# Reshaping a minibinder for a GIY-YIG domain protein

The target, a GIY-YIG domain-containing protein from Gammaproteobacteria: MTEFTVVDISWSDRIKIHYDPDQQVHGLPEADGFQRTGFYCLYGRHPVYGPDVLLYIGETKMSATGRSFRARLGEHLKGRFWYHANLSVSLGTLEEGQQLTAQAIRAVESVLIAAHKPALNCRHIDCAMPGAEQYLIRNWEFPGALQHECSGYYWR

The starting minibinder, 93 residues long: SLSIEERADRLEKTFAEFEKKAPGSPEKNALAEQVEYELRQLVKATDYLGYLDDDQLQDLLDMLKEANKGRPAAAKELKEEIFEYIDFVRKHQ

Folding the sequences together gives this model.
């Protein structure tokens, strides 16, 4: 193996997730970033690790069924993540002209999870997905808790 | 029991038969249930590969429900996702 596939991801500044006291649920503001295929990093207060902890890394893949990423994340916030205070999300988008297959997106996600060990991810904490070794990830703009560069090969 | 390759082969065949049936037919409904079963079995057998988490599996099952109703966009996306998963499993198992 003589080459790596470079994946450049630009991360948004934090988007605050608002608590709706009337409905007693977290809700997302309107933002165009929820309409793009890419990745997300969820931050919030963790009862053990303290304030502003990287809680979860996932993908934002758009669904052709009309069930948007915004709706999918909203359901996770009601179930899996609703206990965590001060939630915010950063959206990672691929550079223009860069398109990844679904398999590649999952592989890149697994490298980000392995490298950063978010508090609530359950898979890929120890190593990335098979096939992810080819990727070198570079995180631009507002990477937050993310390293600037992550090697899929290192996390194989 | 069935090997991972045999399970992938079964899912691929069952999905192909599911695609041929008319929405609302008893045959399509039965095949949709069989696709779900075989998908869950393959996911369980390939858990060590880490391709699908629980949320991603549920998204596929939601797409299967919509494809069963004859929704063209859901049917197209479901097909792409299932074949990418089968290809991944065949390559890395």

The target site combines basic residues (Lys61, Arg67, Arg72, Arg106, Arg123), the acidic Glu59 and Glu109, His76, and largely uncharged stretches at Ser63–Thr65, Thr101–Gln103 and Met129–Gly131. All structures and binding effects here are a model's estimates, and none has been measured. Each mutant is compared with the parent sequence, the best binder so far.

## 1. D53W

Binder Asp53, in a loop, only grazes target Tyr56 and Arg123. What happens with tryptophan there?

Result: Predicted binding is reduced. The indole rests against Arg123, but perhaps does not make up for removing a negative charge near that arginine.

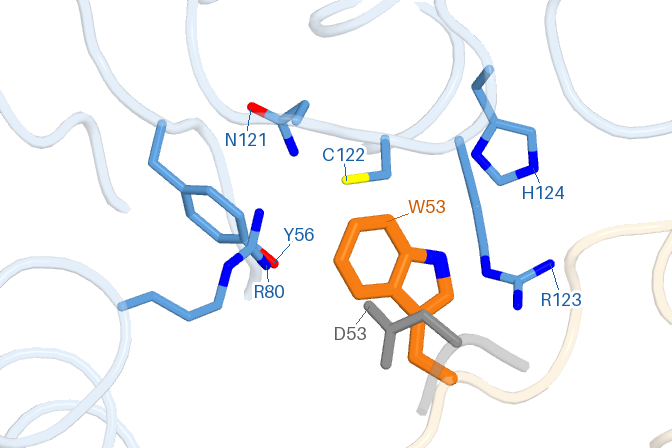
D53W near target Tyr56 and Arg123, with the old side chain gray, the new one orange and target residues blue. Dashes in these pictures mark polar contacts in a single prediction; the text counts only contacts that most of the models share.

## 2. Y51R

In the same binder loop, Tyr51 lies against target Gln103, Arg106 and Met129. How does arginine compare?

Result: The predicted loss is large, and the binder has no reliable placement. A positive charge beside target Arg106 is a plausible cause.

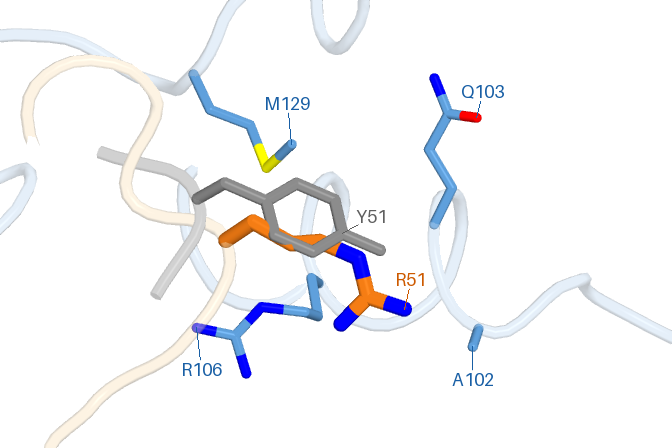
Y51R with target Gln103, Arg106 and Met129.

## 3. Y51T

What if small, polar threonine replaces the binder ring facing target Gln103, Arg106 and Met129?

Result: Predicted binding is essentially unchanged, and the parent stays. Thr51 only brushes those residues, but binder Glu81 now touches target Ala102, and binder Glu84 packs and hydrogen-bonds with target Thr101, which may compensate.

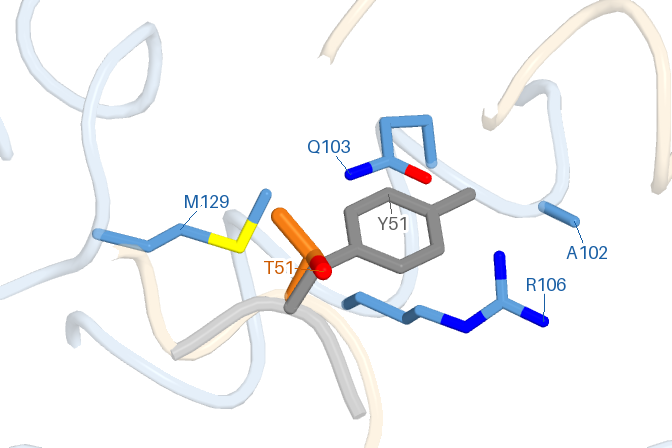
Y51T beside target Gln103, Arg106 and Met129.

## 4. D53E, E77W, E81M

Binder Asp53 grazes target Tyr56 and Arg123. In helix 4, binder Glu77 touches target Ser63 and Ala64, bonding to the latter's backbone, while Glu81 forms salt bridges with target Lys61 and Arg106. What follows from lengthening the first acid and making the others hydrophobic?

Result: The modelled interface deteriorates sharply, leaving the binder's position uncertain. Stripping acids from a basic surface is a likely cause, though no substitution is isolated.

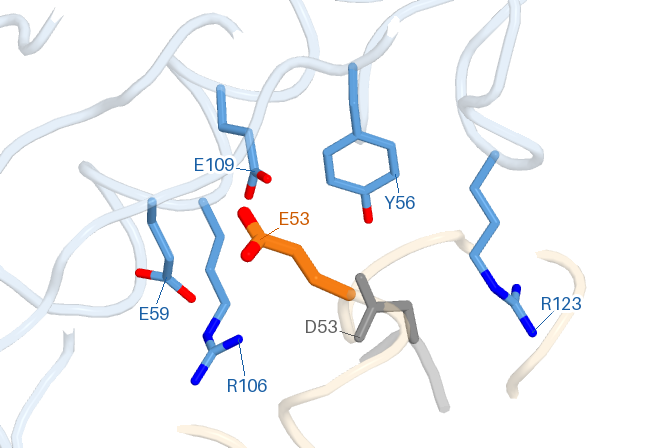
D53E, overlaid on the parent's pose, near target Tyr56 and Arg123.

## 5. D53E, D55T, D59N, D62S

Binder Asp53 lightly touches target Tyr56 and Arg123. Along helix 3, Asp55 meets target His76, Asp59 pairs with target Arg72, and Asp62 with target Arg67. What if Asp53 grows and the helical acids become neutral?

Result: This is a predicted loss, without a dependable pose. The neutral replacements can hydrogen-bond but cannot balance the arginines' charge, which may explain it.

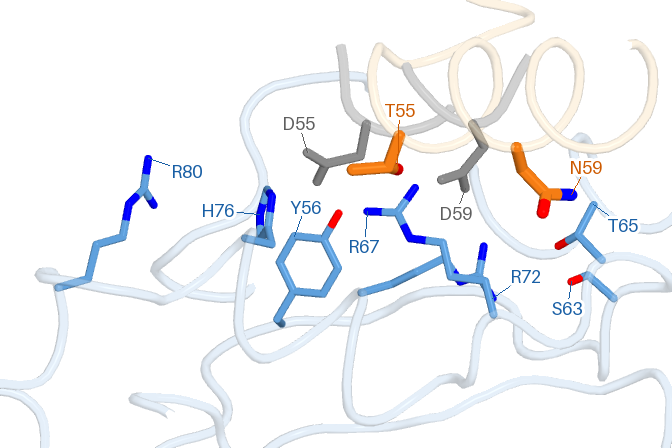
D59N and D55T with target Arg67, Arg72 and His76.

## 6. Q56N, D59K, E81Q

Binder Gln56 hydrogen-bonds to target Glu59, binder Asp59 pairs with target Arg72, and binder Glu81 with target Lys61 and Arg106. How do a shorter amide, a reversed charge and a neutralized acid fare together?

Result: Predicted binding is greatly reduced, and no trustworthy arrangement emerges. Lysine facing arginine, together with lost salt bridges, probably spoils the charge match.

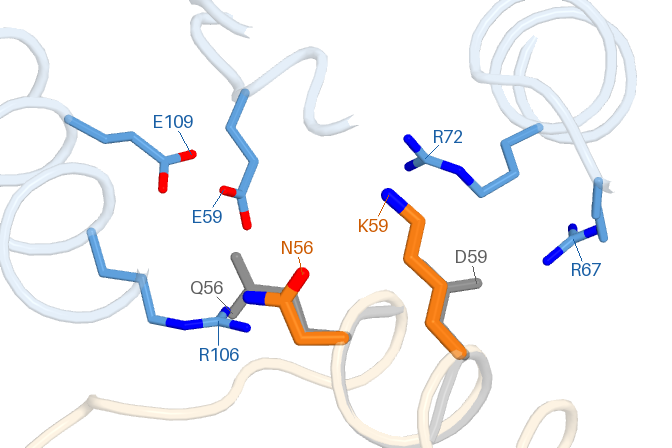
Q56N and D59K, overlaid on the parent's pose, near target Glu59 and Arg72.

## 7. H92Y

At the end of helix 4, binder His92 rests on target Pro130. What does tyrosine do here?

Result: The modelled interface improves, and this mutant becomes the parent sequence. Tyr92 covers both Pro130 and Gly131, and binder Glu77 gains a salt bridge with target Lys61. The larger ring probably suits the flat surface that proline and glycine offer.

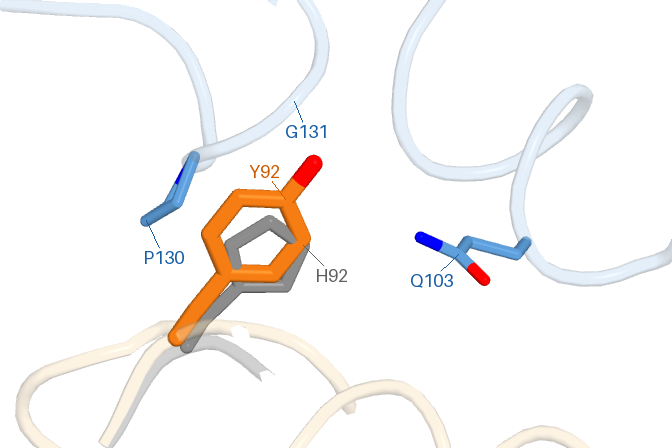
H92Y with target Pro130 and Gly131.

## 8. D47S, F88I, Y92H

Binder Asp47 holds target Arg123 through a salt bridge and a backbone hydrogen bond. Binder Phe88 lies on target Gln103, Met129 and Pro130, and Tyr92 on Pro130 and Gly131. What comes of smaller side chains at each?

Result: A large predicted loss follows, with no credible pose. The mutant undoes the tyrosine substitution and removes a neighbouring ring, so thinner coverage of Pro130 may contribute.

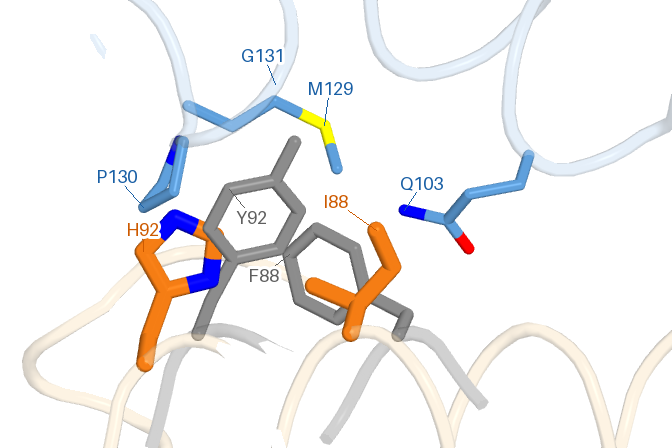
F88I and Y92H near target Met129, Pro130 and Gly131.

## 9. D53N, Q56K, D59G, E84Y

In this parent, binder Asp53 grazes target Arg123, Gln56 bonds to target Glu59, and Asp59 pairs with target Arg67. Binder Glu84 touches target Thr101 and Ala102 and bonds to the backbone of Ala102 and Gln103. What if the acids go and a lysine arrives?

Result: Predicted binding falls steeply, and the model cannot settle on a placement. The binder becomes more positive against a basic site, and glycine may also loosen helix 3.

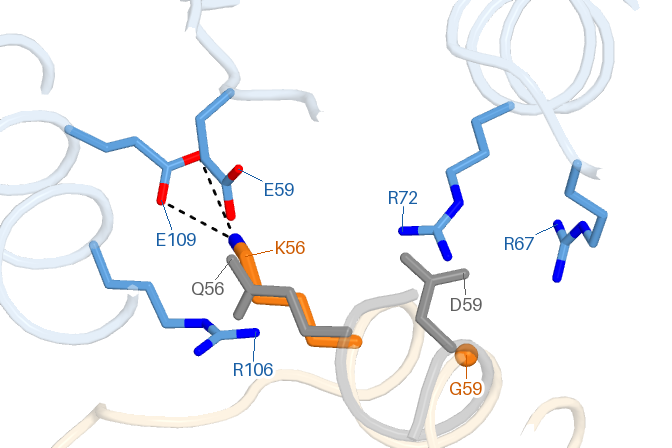
Q56K and D59G near target Glu59, Arg67 and Arg72.

## 10. Y51H

Binder Tyr51 contacts target Gln103, Arg106 and Met129, and in this parent also has a backbone hydrogen bond with Arg106. How does histidine's smaller ring fare?

Result: The modelled interface deteriorates greatly. His51 keeps Gln103 and Arg106 but loses Met129 and the hydrogen bond. Binder Asp55 now touches target Arg72 and sits near target Glu75, a like charge. That shift may matter, since threonine's weak packing was tolerated in the earlier parent.

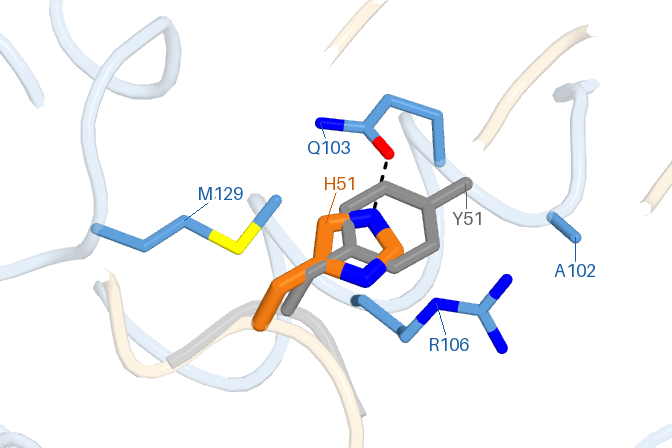
Y51H with target Gln103, Arg106 and Met129.

## 11. L49E, G50P, Y92W

Binder Leu49 skims target His124, Met129 and Pro130, the backbone of Gly50 bonds to His124, and Tyr92 covers target Pro130 and Gly131. What do an acid, a proline and a larger ring bring?

Result: The predicted loss is severe, and the pose is uncertain. Proline may distort the loop that meets His124, but the substitutions cannot be judged separately.

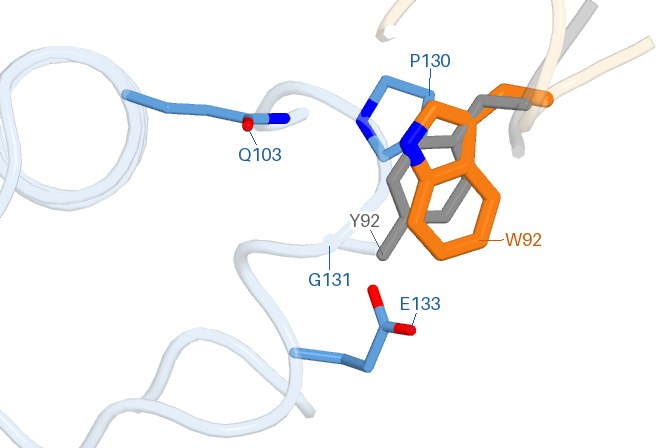
Y92W near target Pro130 and Gly131.

## 12. G50E, L52E, D62Y

Binder Gly50 bonds through its backbone to target His124. Binder Leu52 only brushes target Arg106 and Arg123, as Asp62 now does target Thr65 and Arg67. What about acids in the loop and a ring in helix 3?

Result: Predicted binding is much reduced, with no convincing placement. Extra negative charge is evidently not enough; the loop may need glycine's flexibility or leucine's hydrophobic bulk.

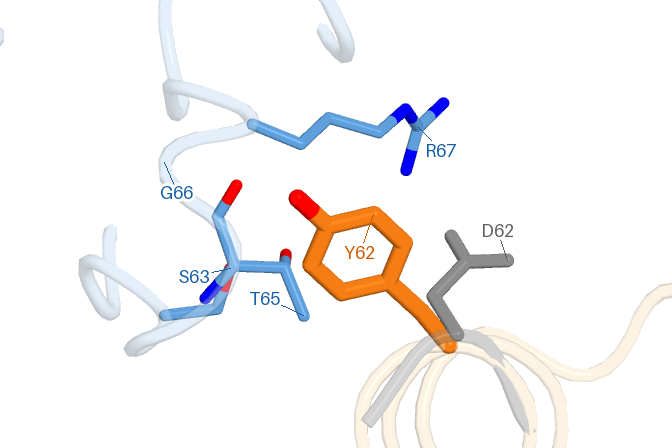
D62Y, overlaid on the parent's pose, beside target Thr65 and Arg67.

## 13. Y51F

Binder Tyr51 sits against target Gln103, Arg106 and Met129, with a backbone bond to Arg106. What does removing its hydroxyl do?

Result: It brings a large predicted loss. Phe51 retains the packing but not the backbone bond. Binder Asp55 loses its hydrogen bond to target His76, while binder Glu84 gains contact with Gln103. Tolerated tyrosine and threonine share a hydroxyl, but place it differently, and the contacts do not explain so large a drop.

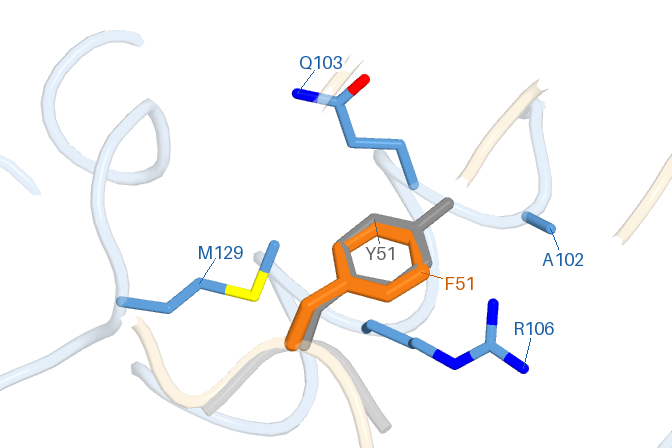
Y51F with target Gln103, Arg106 and Met129.

## 14. V43N, D55E, M63L, Y85F

Binder Asp55 hydrogen-bonds to target His76, and Met63 rests on target Thr65. Binder Val43 and Tyr85 have no lasting target contact. How does this set, including a longer acid at 55, perform?

Result: Predicted binding is improved, and all four substitutions enter the parent sequence. Glu55 keeps the hydrogen bond, packs against His76 and reaches target Arg80 for a salt bridge. Leu63 only skims target Ala64 and Thr65, while Asn43 and Phe85 stay clear of the target. Binder Gln56 gains a hydrogen bond to target Glu109, and Tyr51 loses its backbone bond. Glutamate's reach may help, though it is not tested alone.

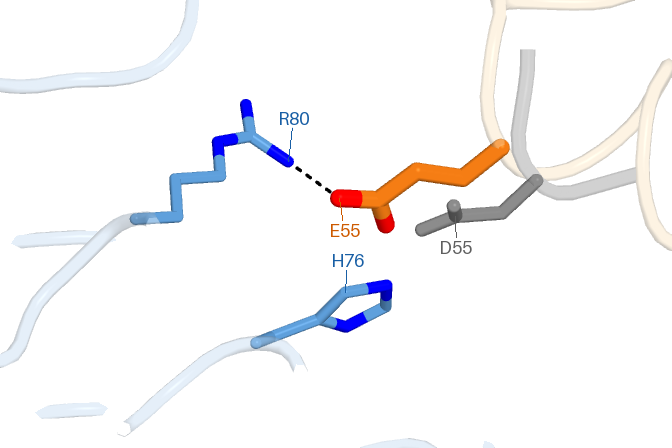
D55E with target His76 and Arg80.

## 15. L63Y, E77L, Y92L

Binder Leu63 skims target Ala64 and Thr65, Glu77 pairs with target Lys61 and bonds to Ala64's backbone, and Tyr92 covers target Pro130 and Gly131. What happens with a ring at 63 and leucines at the others?

Result: The modelled interface deteriorates badly, with no reliable pose. Leucine offers neither glutamate's polar bonds nor tyrosine's flat face, and either loss could contribute.

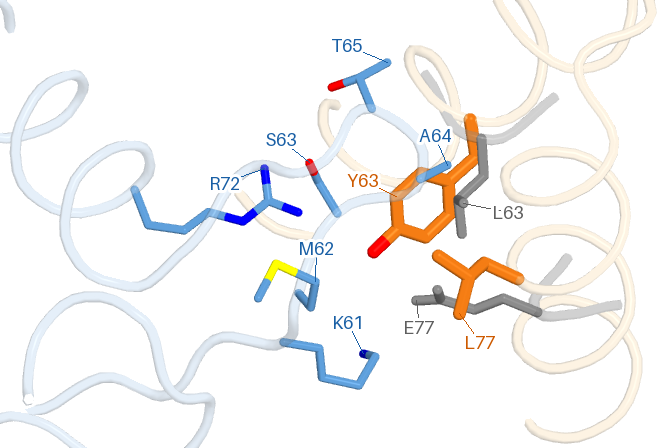
E77L and L63Y near target Lys61, Ala64 and Thr65.

## 16. D47E

Binder Asp47, in helix 2, makes a salt bridge and a backbone hydrogen bond with target Arg123. What does an extra methylene change?

Result: Predicted binding is about the same, so the parent is kept. Glu47 has no persistent target contact, suggesting that this pairing is dispensable.

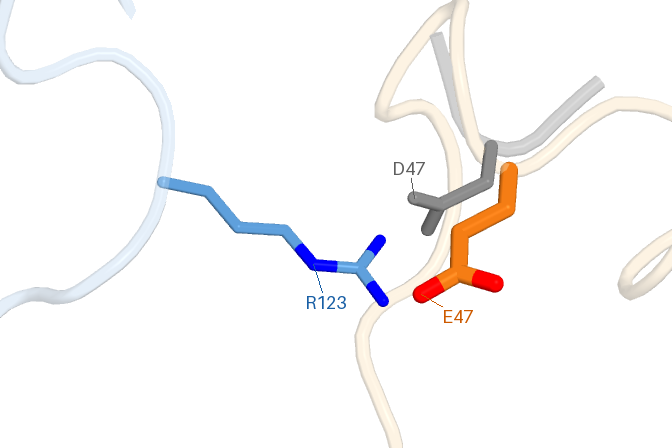
D47E and target Arg123.

## 17. E55L, L64I, R71N

Binder Glu55 packs and hydrogen-bonds with target His76 and pairs with target Arg80. Binder Leu64 and the loop residue Arg71 have no stable target contact. How do leucine, isoleucine and asparagine compare?

Result: There is a predicted gain, and all three substitutions are carried forward. Leu55 packs against His76 without the polar bonds, Asn71 hydrogen-bonds to target Ala64's backbone, and Ile64 remains out of contact. Packing at 55 may matter more than charge, although the credit cannot be divided.

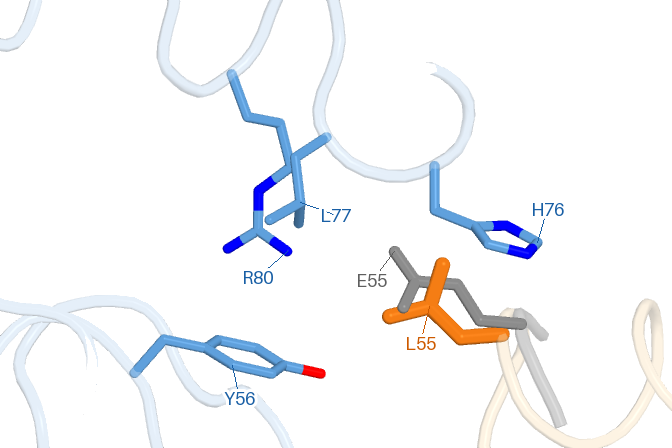
E55L with target His76 and Arg80.

## 18. R10L, I64A, N71R

Binder Arg10 and Ile64 make no lasting target contact, while Asn71 bonds to target Ala64's backbone. What follows from changing the first two and restoring arginine at 71?

Result: Predicted binding hardly moves, and the parent stands. None of the new residues steadily touches the target. Binder Leu55 shifts from target His76 to Arg72, binder Gln56 meets target Arg106, and binder Glu84 leaves target Ala102. The Asn71 bond therefore appears optional.

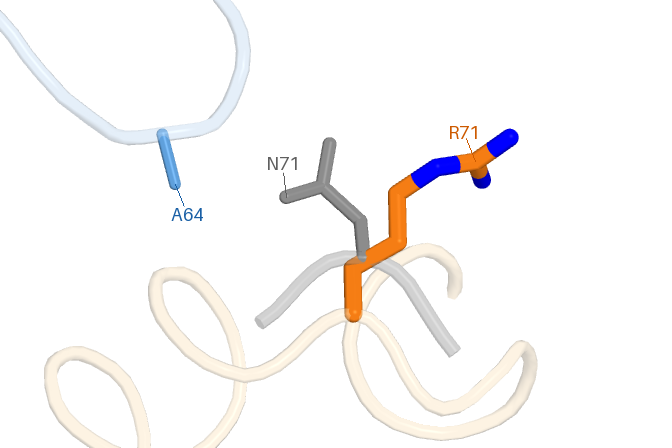
N71R and target Ala64.

## What the target wants from a binder

The best design overall is mutant 17: SLSIEERADRLEKTFAEFEKKAPGSPEKNALAEQVEYELRQLNKATDYLGYLDDLQLQDLLDLIKEANKGNPAAAKELKEEIFEFIDFVRKYQ

It differs from the start by V43N, D55L, M63L, L64I, R71N, Y85F and H92Y. Its predicted binding is greatly improved, and its interface is modelled with confidence.

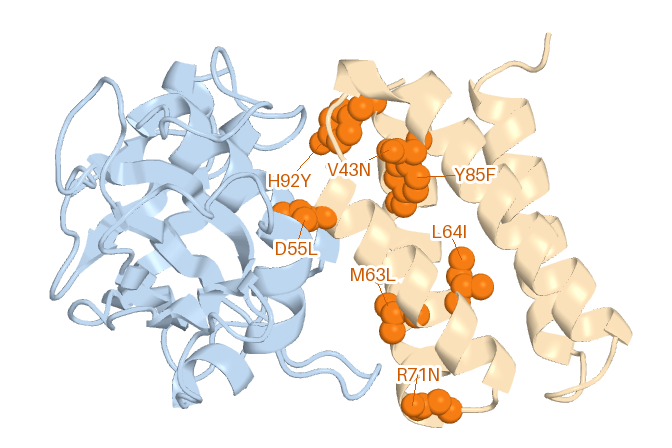
The final complex, with the target pale blue, the binder pale orange and side chains that differ from the start as orange spheres.

The predictions favor acids facing the target's basic residues: binder Asp59 at Arg72, Asp62 at Arg67, Glu77 at Lys61, and Glu81 at Lys61 and Arg106. Binder Gln56 supplies hydrogen bonds to target Glu59 and Glu109, and Glu84 rests on target Thr101 and Ala102. These positions change only in combinations, so their individual worth is uncertain.

They also favor aromatic coverage of target Met129–Gly131 by binder Phe88 and Tyr92, the latter being the only gain traced to a single substitution. Binder Tyr51, against target Gln103, Arg106 and Met129, is best kept, with threonine the only tolerated replacement tried. Binder position 55 accepts leucine or glutamate beside target His76, whereas the side-chain bonds of binder Asp47 and Asn71 seem expendable.

The predictions argue against arginine, histidine or phenylalanine at binder position 51, tryptophan at 53, and removing several interface acids at once. Replacing binder Gly50, whose backbone meets target His124, also looks risky, though it is never tested alone.